Substitutions in a nanobody against a DUF1828 domain-containing protein

The binder covers a patch of a DUF1828 domain-containing protein where a helix bearing acidic residues and leucines runs into a loop of tyrosine, isoleucine and phenylalanine. A histidine, a glutamate and some glutamines from elsewhere in the chain also line this surface. The binder is a nanobody (VHH) of 123 residues.

Target sequence: MVTWPALIKHDGEDELIYIESQTQWQNDEEMLLYIFTERDVLIDASGKVFSLSVLQQNINAEQHLAIASVDNILELVRAHAAISQQCCIEKIFCQTTAQAIELVKELAD

Starting binder sequence: QLQLQESGPGLVKPSETLSLTCTVSGGSVSSSGSYWGWIRQPPGKGLEWIGHIDHSGTTKYNPSLENRVTISVDTSKNQFSLKLSSVTAADTAVYYCARMVPYSPRNRDGPVRGQGTLVTVSS

A model of the two together, with the target as the first chain:
């Protein structure tokens, strides 16, 4: 099962979408109205990577595709931060996958 | 501008079949690249994806519902429909029809949803 919060990563896009909770997911009609590919994923707070198309059909899906490291997630966060021309991208650090995910929320603020 | 409107009975008896129709205007149900689908929201709960059908007639359904659900298209009336058999009180929800689309940042035609219709399953 997904451990919240999580990030959504669409294939080919540097923008990351922060989702705080299962309630937010379940009330987001855009997540239910798009057709996703296998390469569109959700990365949860424990680093588990899930298929968006599978989660769209069943949010309680147990099977994940992979486990992302903190470094894998930080690369995504840095690419995301670069979209808005954030300074000091190279100085973005954290120790846990959950902390890396929370950085995306902080950048939106 | 594409518009979708749900129609059908607002009250269905348990064990019967819930039947809804979505009328499409400002576009064609036969368009390639579009998927025509249904979602629902039970009272006080989150949205649930039901399924969709594409221009070729290929369907995909929510696994929890697939034994009871049928989505079909009537191209002569520019409509698509939902049938959900053997309903119980758990099927009470606001039902929305929708045009569902592949995610693409380069595609300006995003998804479209109807206004929704409440269907109550009750004796």
């Amino acid at each position: 099962m997904v451990t919240w919060p999580a990030l959504i990563k669409h294939d080919g896009e540097d923008e990351l979408i922060y989702i705080e909770s299962q309630t937010q997911w379940q009330n987001d009609e855009e997540m239910l109205l798009y057709i996703f590919t296998e390469r569109d994923v959700l990365i949860d707070a424990s680093g588990k990577v899930f298929s968006l198309s599978v989660l769209q059909q069943n949010i309680n899906a147990e099977q994940h595709l992979a486990i992302a490291s903190v470094d894998n997630i930080l690369e995504l966060v840095r690419a995301h931060a670069a979209i808005s021309q954030q300074c000091c991208i190279e100085k973005i650090f954290c120790q846990t996958t959950a902390q890396a995910i929370e950085l995306v929320k902080e950048l939106a603020d | 501008q594409l518009q979708l409107q749900e129609s059908g009975p607002g009250l269905v008896k348990p064990s019967e079949t819930l039947s809804l129709t979505c009328t499409v205007s400002g576009g064609s149900v036969s368009s390639s690249g579009s998927y025509w689908g249904w979602i629902r929201q039970p009272p006080g709960k989150g949205l649930e994806w039901i399924g969709h059908i594409d221009h070729s007639g290929t369907t995909k359904y929510n696994p929890s519902l697939e034994n009871r659900v049928t989505i079909s298209v009537d191209t002569s009336k520019n409509q698509f429909s939902l049938k959900l058999s053997s309903v119980t009180a758990a099927d009470t929800a606001v039902y929305y029809c929708a045009r569902m689309v592949p995610y693409s940042p380069r595609n300006r035609d995003g998804p479209v949803r109807g206004q929704g219709t409440l269907v109550t399953v009750s004796s």

Structures and outcomes alike are computed rather than measured, with each change in binding reflecting how a predicted interface is rated. Numbering is sequential along each chain and follows no antibody scheme. Each variant is made from the best design so far, called the reference, and compared with it.

1. Does M100W, in CDR3, hurt or help binding? It is predicted to hurt, so the starting design remains the reference. The binder's Met100 rests against target Leu33. Tryptophan keeps that contact, reaches target Tyr34 and Ile35, and hydrogen-bonds to the backbone of target Leu32, while binder Ala98 also meets target Leu33. These added contacts do not explain the decline, though the bulky ring may be awkward to accommodate.

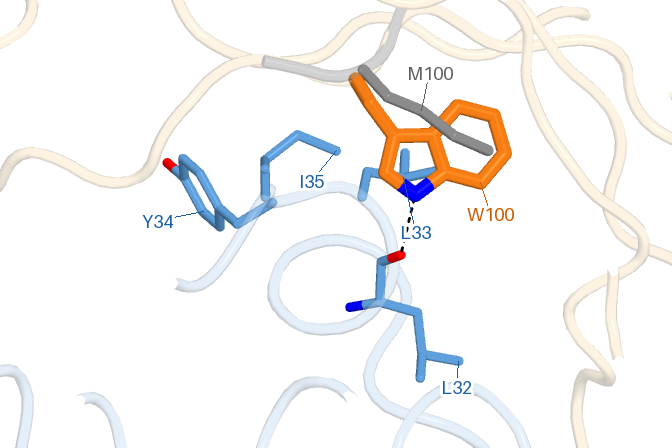
M100W is shown with the old side chain in gray, the new one in orange, and target Leu32, Leu33, Tyr34 and Ile35 in blue. Here and below, any dashes link polar atoms that lie close in one sampled model; the discussion ignores those that don't recur across predictions.

2. After V101I in CDR3, does binding go down? No, predicted binding stays level, and the reference is unchanged. Like valine, isoleucine touches target Tyr34 and forms backbone-to-backbone hydrogen bonds with target Leu33 and Ile35. Those bonds involve no side-chain atoms, which may be why an extra carbon matters little.

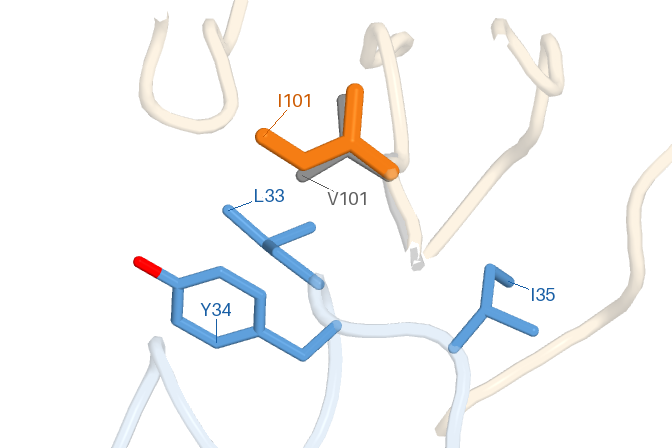
V101I is shown beside target Leu33, Tyr34 and Ile35.

3. Does the V101T variant bind less or more avidly than the reference? About equally, by prediction, and valine stays. Threonine has a similar shape but carries a hydroxyl in place of a methyl. It gives up the packing against target Tyr34 while retaining the backbone bonds to target Leu33 and Ile35, suggesting that this packing is dispensable.

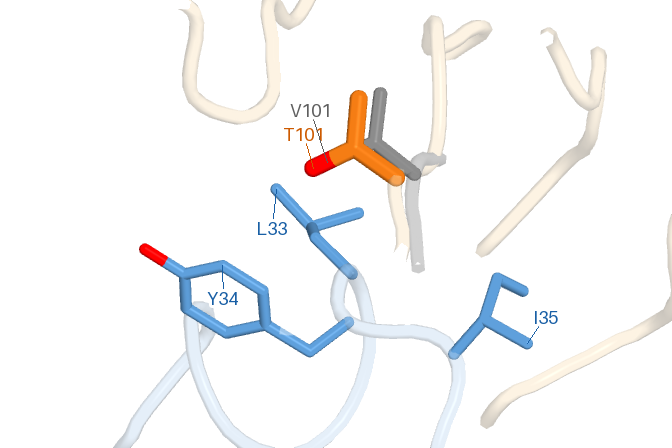
V101T is shown with target Leu33, Tyr34 and Ile35.

4. Is Y103L, in CDR3, deleterious to binding? Yes, it is predicted to be, and it is dropped. Binder Tyr103 lies against target His10, Tyr34 and Phe36, with a backbone bond to target Ile35. Leucine preserves all this, and adds contact with target Ile17 and a hydrogen bond from its backbone to target His10. The contacts alone do not account for the loss, but a flat ring may suit these aromatic neighbours better.

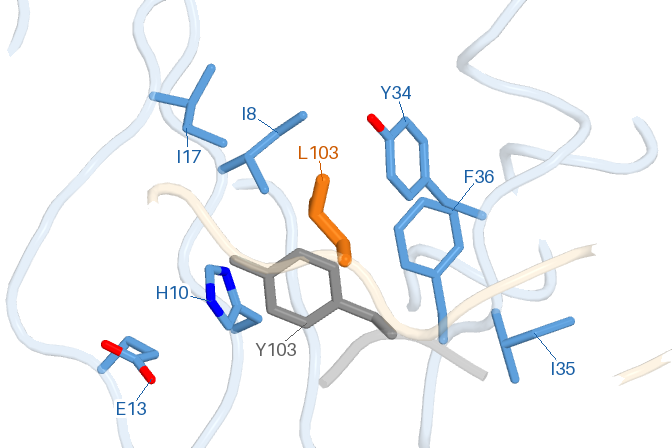
Y103L is shown among target residues including His10, Ile17, Tyr34, Ile35 and Phe36.

5. How does Y103I look for binding? Poor: modelled binding deteriorates, and tyrosine stays. Isoleucine still meets target His10 and Tyr34 but loses target Phe36 and the backbone bond to target Ile35. Branching close to the main chain may make that bond harder to form.

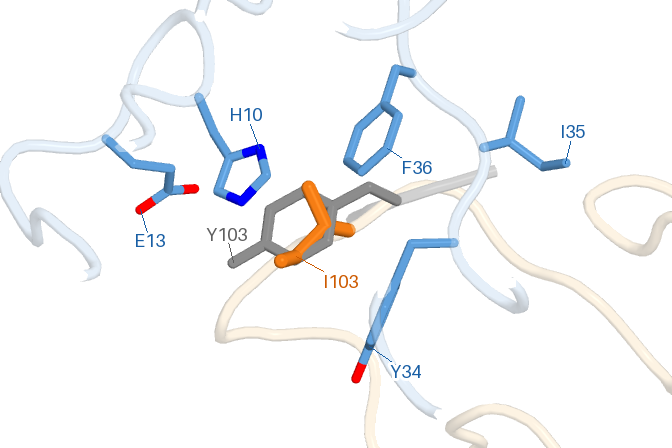
Y103I is shown with target His10, Glu13, Tyr34, Ile35 and Phe36.

6. Which word fits binding after P102W in CDR3, stronger or weaker? Weaker, in the prediction, so proline stays. Binder Pro102 only grazes target Tyr34 and Ile35, whereas tryptophan lies against target Ile35, Phe36 and Thr37, and binder Ala98 gains contact with target Leu33. Proline restricts the backbone, so its value may lie in shaping the loop between the hydrogen-bonding binder residues Val101 and Tyr103.

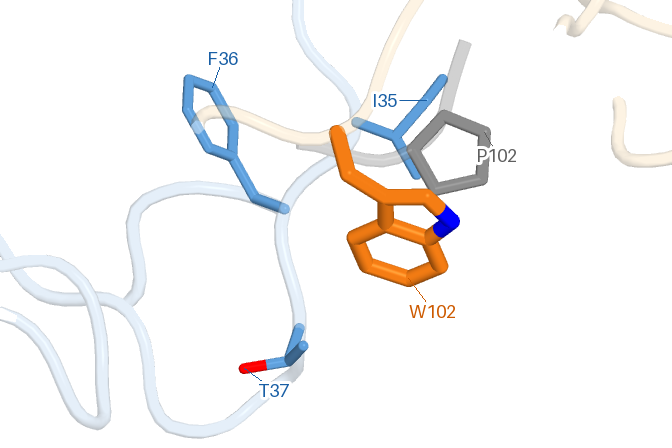
P102W is shown beside target Ile35, Phe36 and Thr37.

7. Does V101D help or hurt? It hurts predicted binding and is set aside. Aspartate keeps the backbone bonds to target Leu33 and Ile35 but loses contact with target Tyr34. Threonine loses the same contact without penalty, so a likelier cause is the negative charge, placed beside nonpolar residues on an already acidic target.

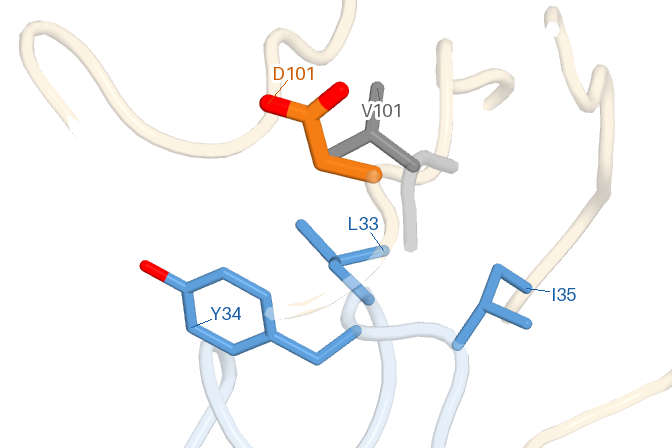
V101D is shown with target Leu33, Tyr34 and Ile35.

8. After A98F, at the base of CDR3, does binding go down? Yes, predicted binding falls sharply, and alanine stays. Binder Ala98 just brushes target Leu33. With phenylalanine the binder cannot be placed reliably on the target, so there are no new contacts to interpret, though lack of room for the ring is a plausible cause.

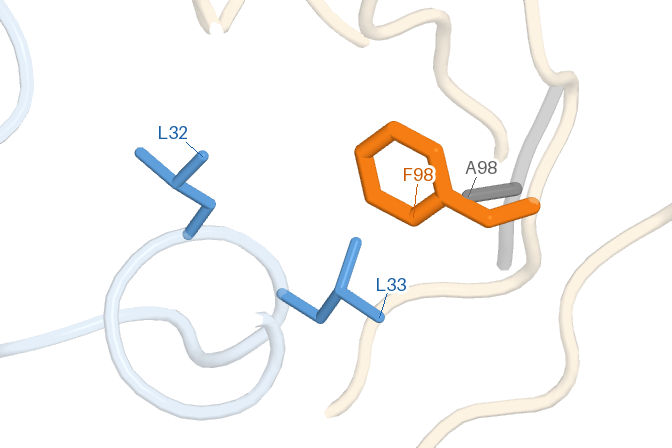
A98F is shown near target Leu32 and Leu33.

9. Does the A98L variant bind less or more avidly than the reference? Less avidly, as computed, and it is not kept. Leucine makes fuller contact with target Leu33 than alanine does, but binder Ile39 loses its packing on that residue and binder Val101 loses its backbone bond to it. The larger side chain seems to gain its contact at its neighbours' expense.

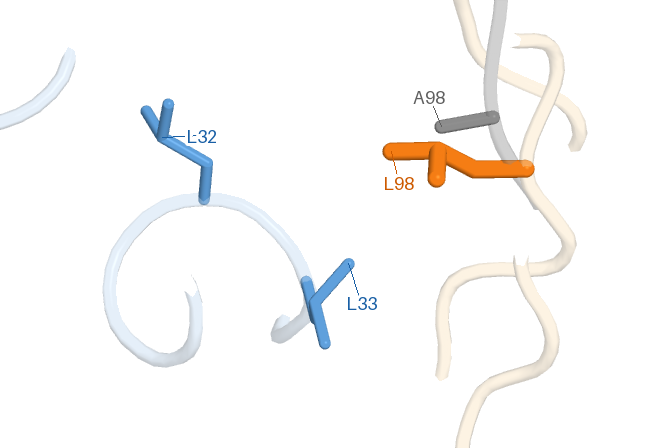
A98L is shown near target Leu32 and Leu33.

10. Is H52M, in CDR2, deleterious to binding? No, it is predicted to be advantageous, and this variant becomes the reference. Both histidine and methionine lie against target Ile35, and the binder's framework residue Ile39 now also reaches target Leu32. A flexible, nonpolar side chain probably suits the isoleucine surface better than a polar ring does.

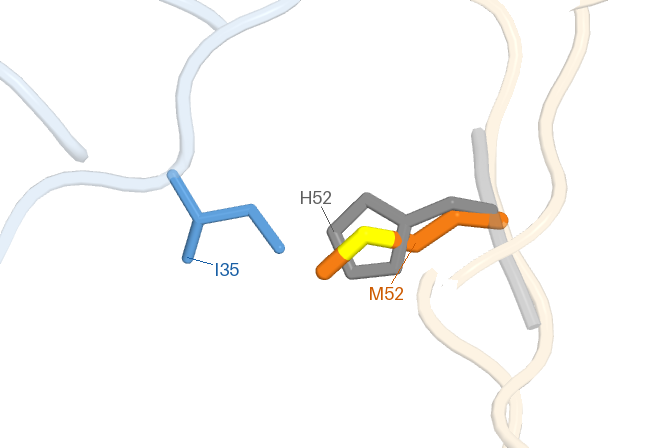
H52M is shown beside target Ile35.

11. How does Y103F look for binding? Poor: predicted binding declines, and the H52M design remains the reference. Phenylalanine holds on to target His10 and Tyr34 and the backbone bond to target Ile35, but loses target Phe36. Elsewhere, binder Asn62 loses a hydrogen bond to the backbone of target Gln57, while binder Arg113 gains packing on target Glu29. Since only the hydroxyl is removed, an aromatic ring alone appears insufficient here.

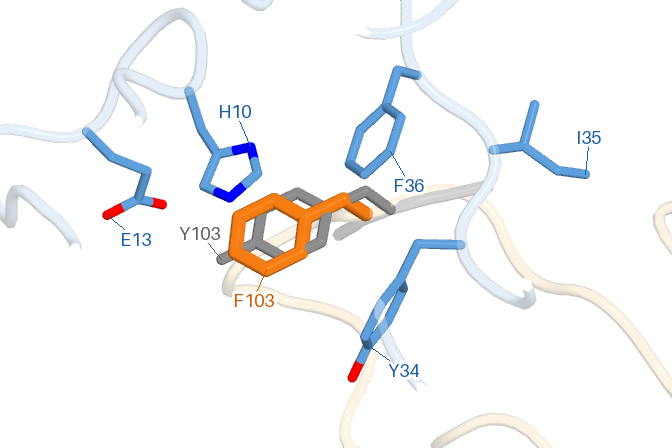
Y103F is shown with target His10, Glu13, Tyr34, Ile35 and Phe36.

12. Is binding stronger or weaker with Y61G in CDR2? Neither: it is computed to be about equal, and the substitution is not adopted. Tyrosine and glycine alike only skim target Gln57. Binder Leu47 loses contact with target Asn27, but neither that contact nor the removed ring seems to contribute much.

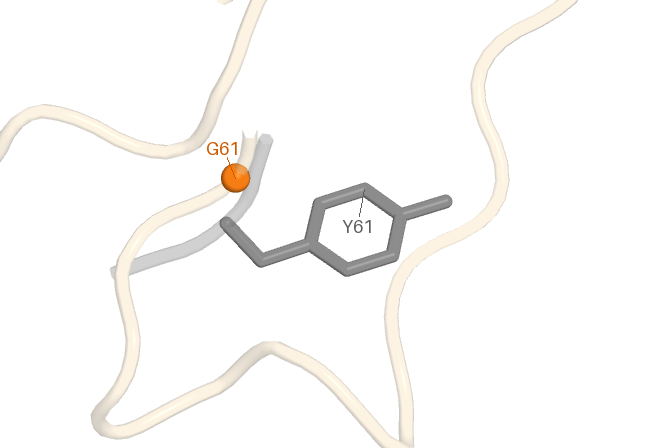
Y61G is shown with no target residue close enough to be drawn.

13. Does V101M hurt or help binding? Neither, by prediction, so the reference stands. Methionine reproduces valine's backbone bonds to target Leu33 and Ile35 and its contact with target Tyr34. Binder Trp49 gains a hydrogen bond to the backbone of target Leu32, and binder Arg106 a salt bridge to target Glu13, with no evident net benefit.

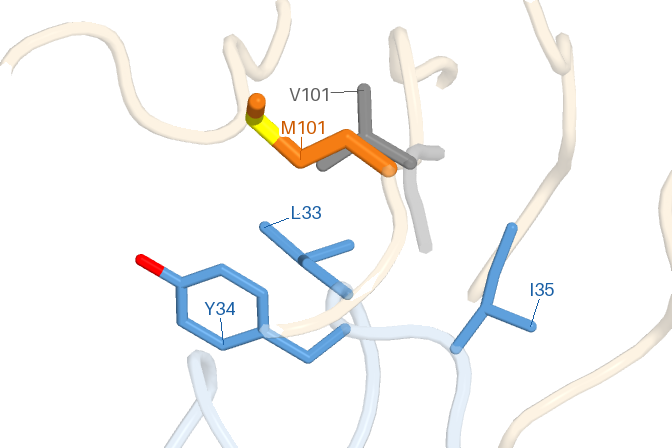
V101M is shown with target Leu33, Tyr34 and Ile35.

14. When Y103L is made in the reference carrying H52M, does binding go down? Yes, modelled binding drops steeply, and the variant is discarded. Leucine retains tyrosine's contacts with target His10, Tyr34, Ile35 and Phe36. The losses lie in the framework: binder Ile39 parts from target Leu32, binder Leu47 from target Asn27, and binder Asn62 from the backbone of target Gln57. This suggests that tyrosine helps seat the binder as a whole.

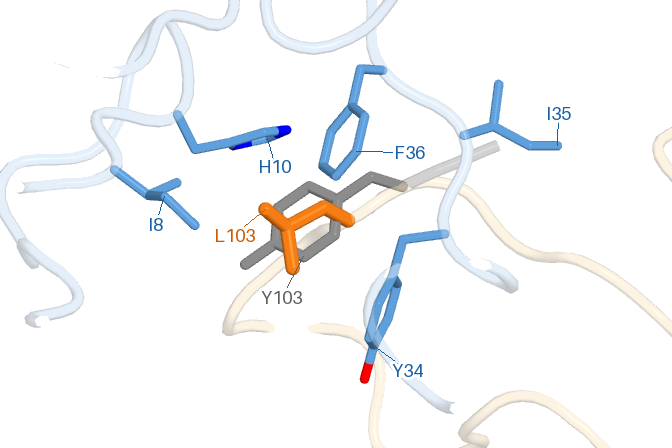
Y103L is shown with target Ile8, His10, Tyr34, Ile35 and Phe36.

15. Does the M100F variant bind less or more avidly than the reference? It is expected to bind less avidly, so methionine stays. In this reference, binder Met100 touches target Leu33 and Ile35, and phenylalanine adds target Leu32. Binder Arg113 gains packing on target Glu29, but binder Trp49 loses target Gln56. As with tryptophan, a rigid ring may fit less comfortably than a flexible chain.

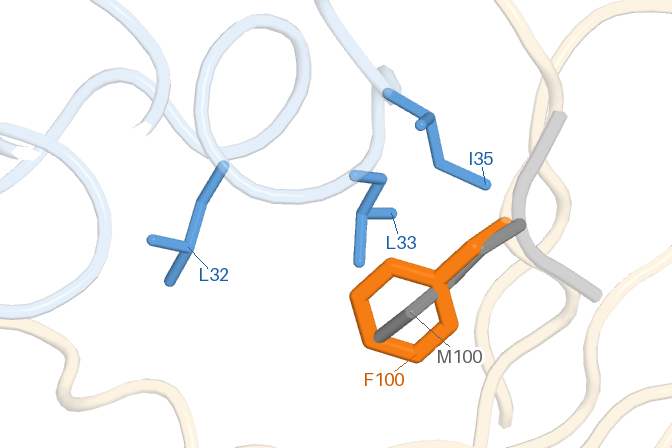
M100F is shown beside target Leu32, Leu33 and Ile35.

16. Is M100G deleterious to binding? Yes, severely so in the prediction, and it is dropped. Glycine hardly reaches target Leu33 and loses target Ile35, while binder Ile39 and Trp49 lose target Leu32 and Gln56, respectively. New contacts of binder Ala98 with target Leu33 and binder Arg113 with target Glu29 do not compensate. Removing the side chain probably leaves a gap in the hydrophobic packing and may loosen the loop.

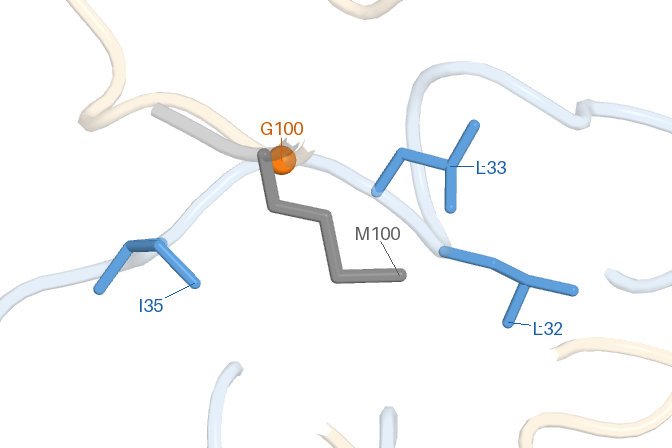
M100G is shown beside target Leu32, Leu33 and Ile35.

17. How does P105L, in CDR3, look for binding? Promising: predicted binding improves, and H52M+P105L becomes the reference. Binder Pro105 rests on target Glu13, whereas leucine has no consistent contact with the target. Its neighbour, binder Arg106, now forms a salt bridge with target Glu13 and lies against target Tyr34. The benefit therefore looks indirect, perhaps because removing proline lets the loop rearrange. The salt bridge may not suffice by itself, since it also appears with the neutral V101M.

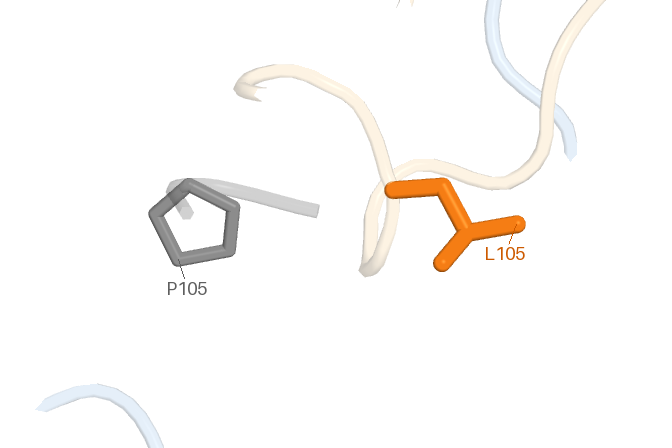
P105L is shown with the old binder laid onto the new pose and no target residue close enough to be drawn.

18. Which describes binding with Y103K, stronger or weaker? Weaker, as predicted, and the reference is unchanged. Lysine keeps the packing against target His10, Tyr34 and Phe36 and the backbone bond to target Ile35, but binder Arg106 loses contact with target Tyr34. A flexible, charged side chain is probably a poor stand-in for tyrosine among these rings.

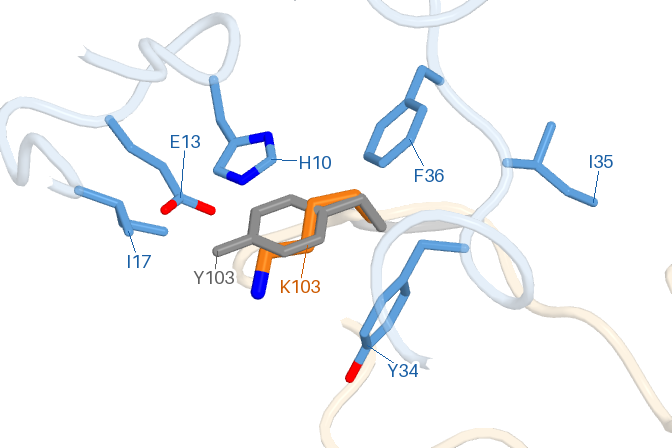
Y103K is shown with target His10, Glu13, Ile17, Tyr34, Ile35 and Phe36.

The best design overall is H52M+P105L. Its predicted binding is far better than that of the starting design, although confidence in the modelled interface is only moderate.

Final binder sequence: QLQLQESGPGLVKPSETLSLTCTVSGGSVSSSGSYWGWIRQPPGKGLEWIGMIDHSGTTKYNPSLENRVTISVDTSKNQFSLKLSSVTAADTAVYYCARMVPYSLRNRDGPVRGQGTLVTVSS

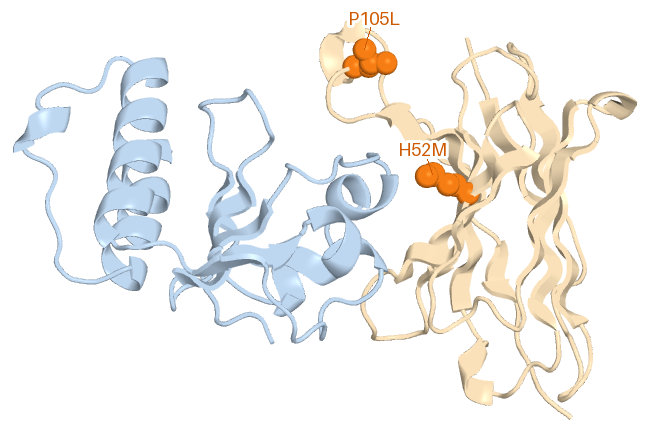
The whole final complex is shown with the target in pale blue, the binder in pale orange, and the side chains changed by H52M+P105L as orange spheres.

The predictions favor a binder that covers the target's hydrophobic stretch from Leu32 to Phe36 and pairs with its backbone through binder positions 101 and 103. At 103 they prefer tyrosine, set against target His10, Tyr34 and Phe36, to leucine, isoleucine, lysine and even phenylalanine. Around target Leu33 and Ile35 they favor flexible, nonpolar side chains, with methionine preferred at binder positions 52 and 100. Binder position 101 is more tolerant, accepting valine, isoleucine, threonine or methionine. Leucine is favored over proline at binder position 105, possibly because it lets binder Arg106 engage target Glu13 and Tyr34. The binder's framework extends the modelled interface through Ile39, Leu47, Trp49, Asn62, Pro63 and Arg113, though no variant tests these directly.

In the binder, the predictions argue against enlarging Ala98, exchanging Pro102 for tryptophan, placing a negative charge at 101, and putting either an aromatic ring or glycine at 100. Several of these substitutions add contacts and still lower predicted binding, so this surface appears to reward a close fit more than added bulk.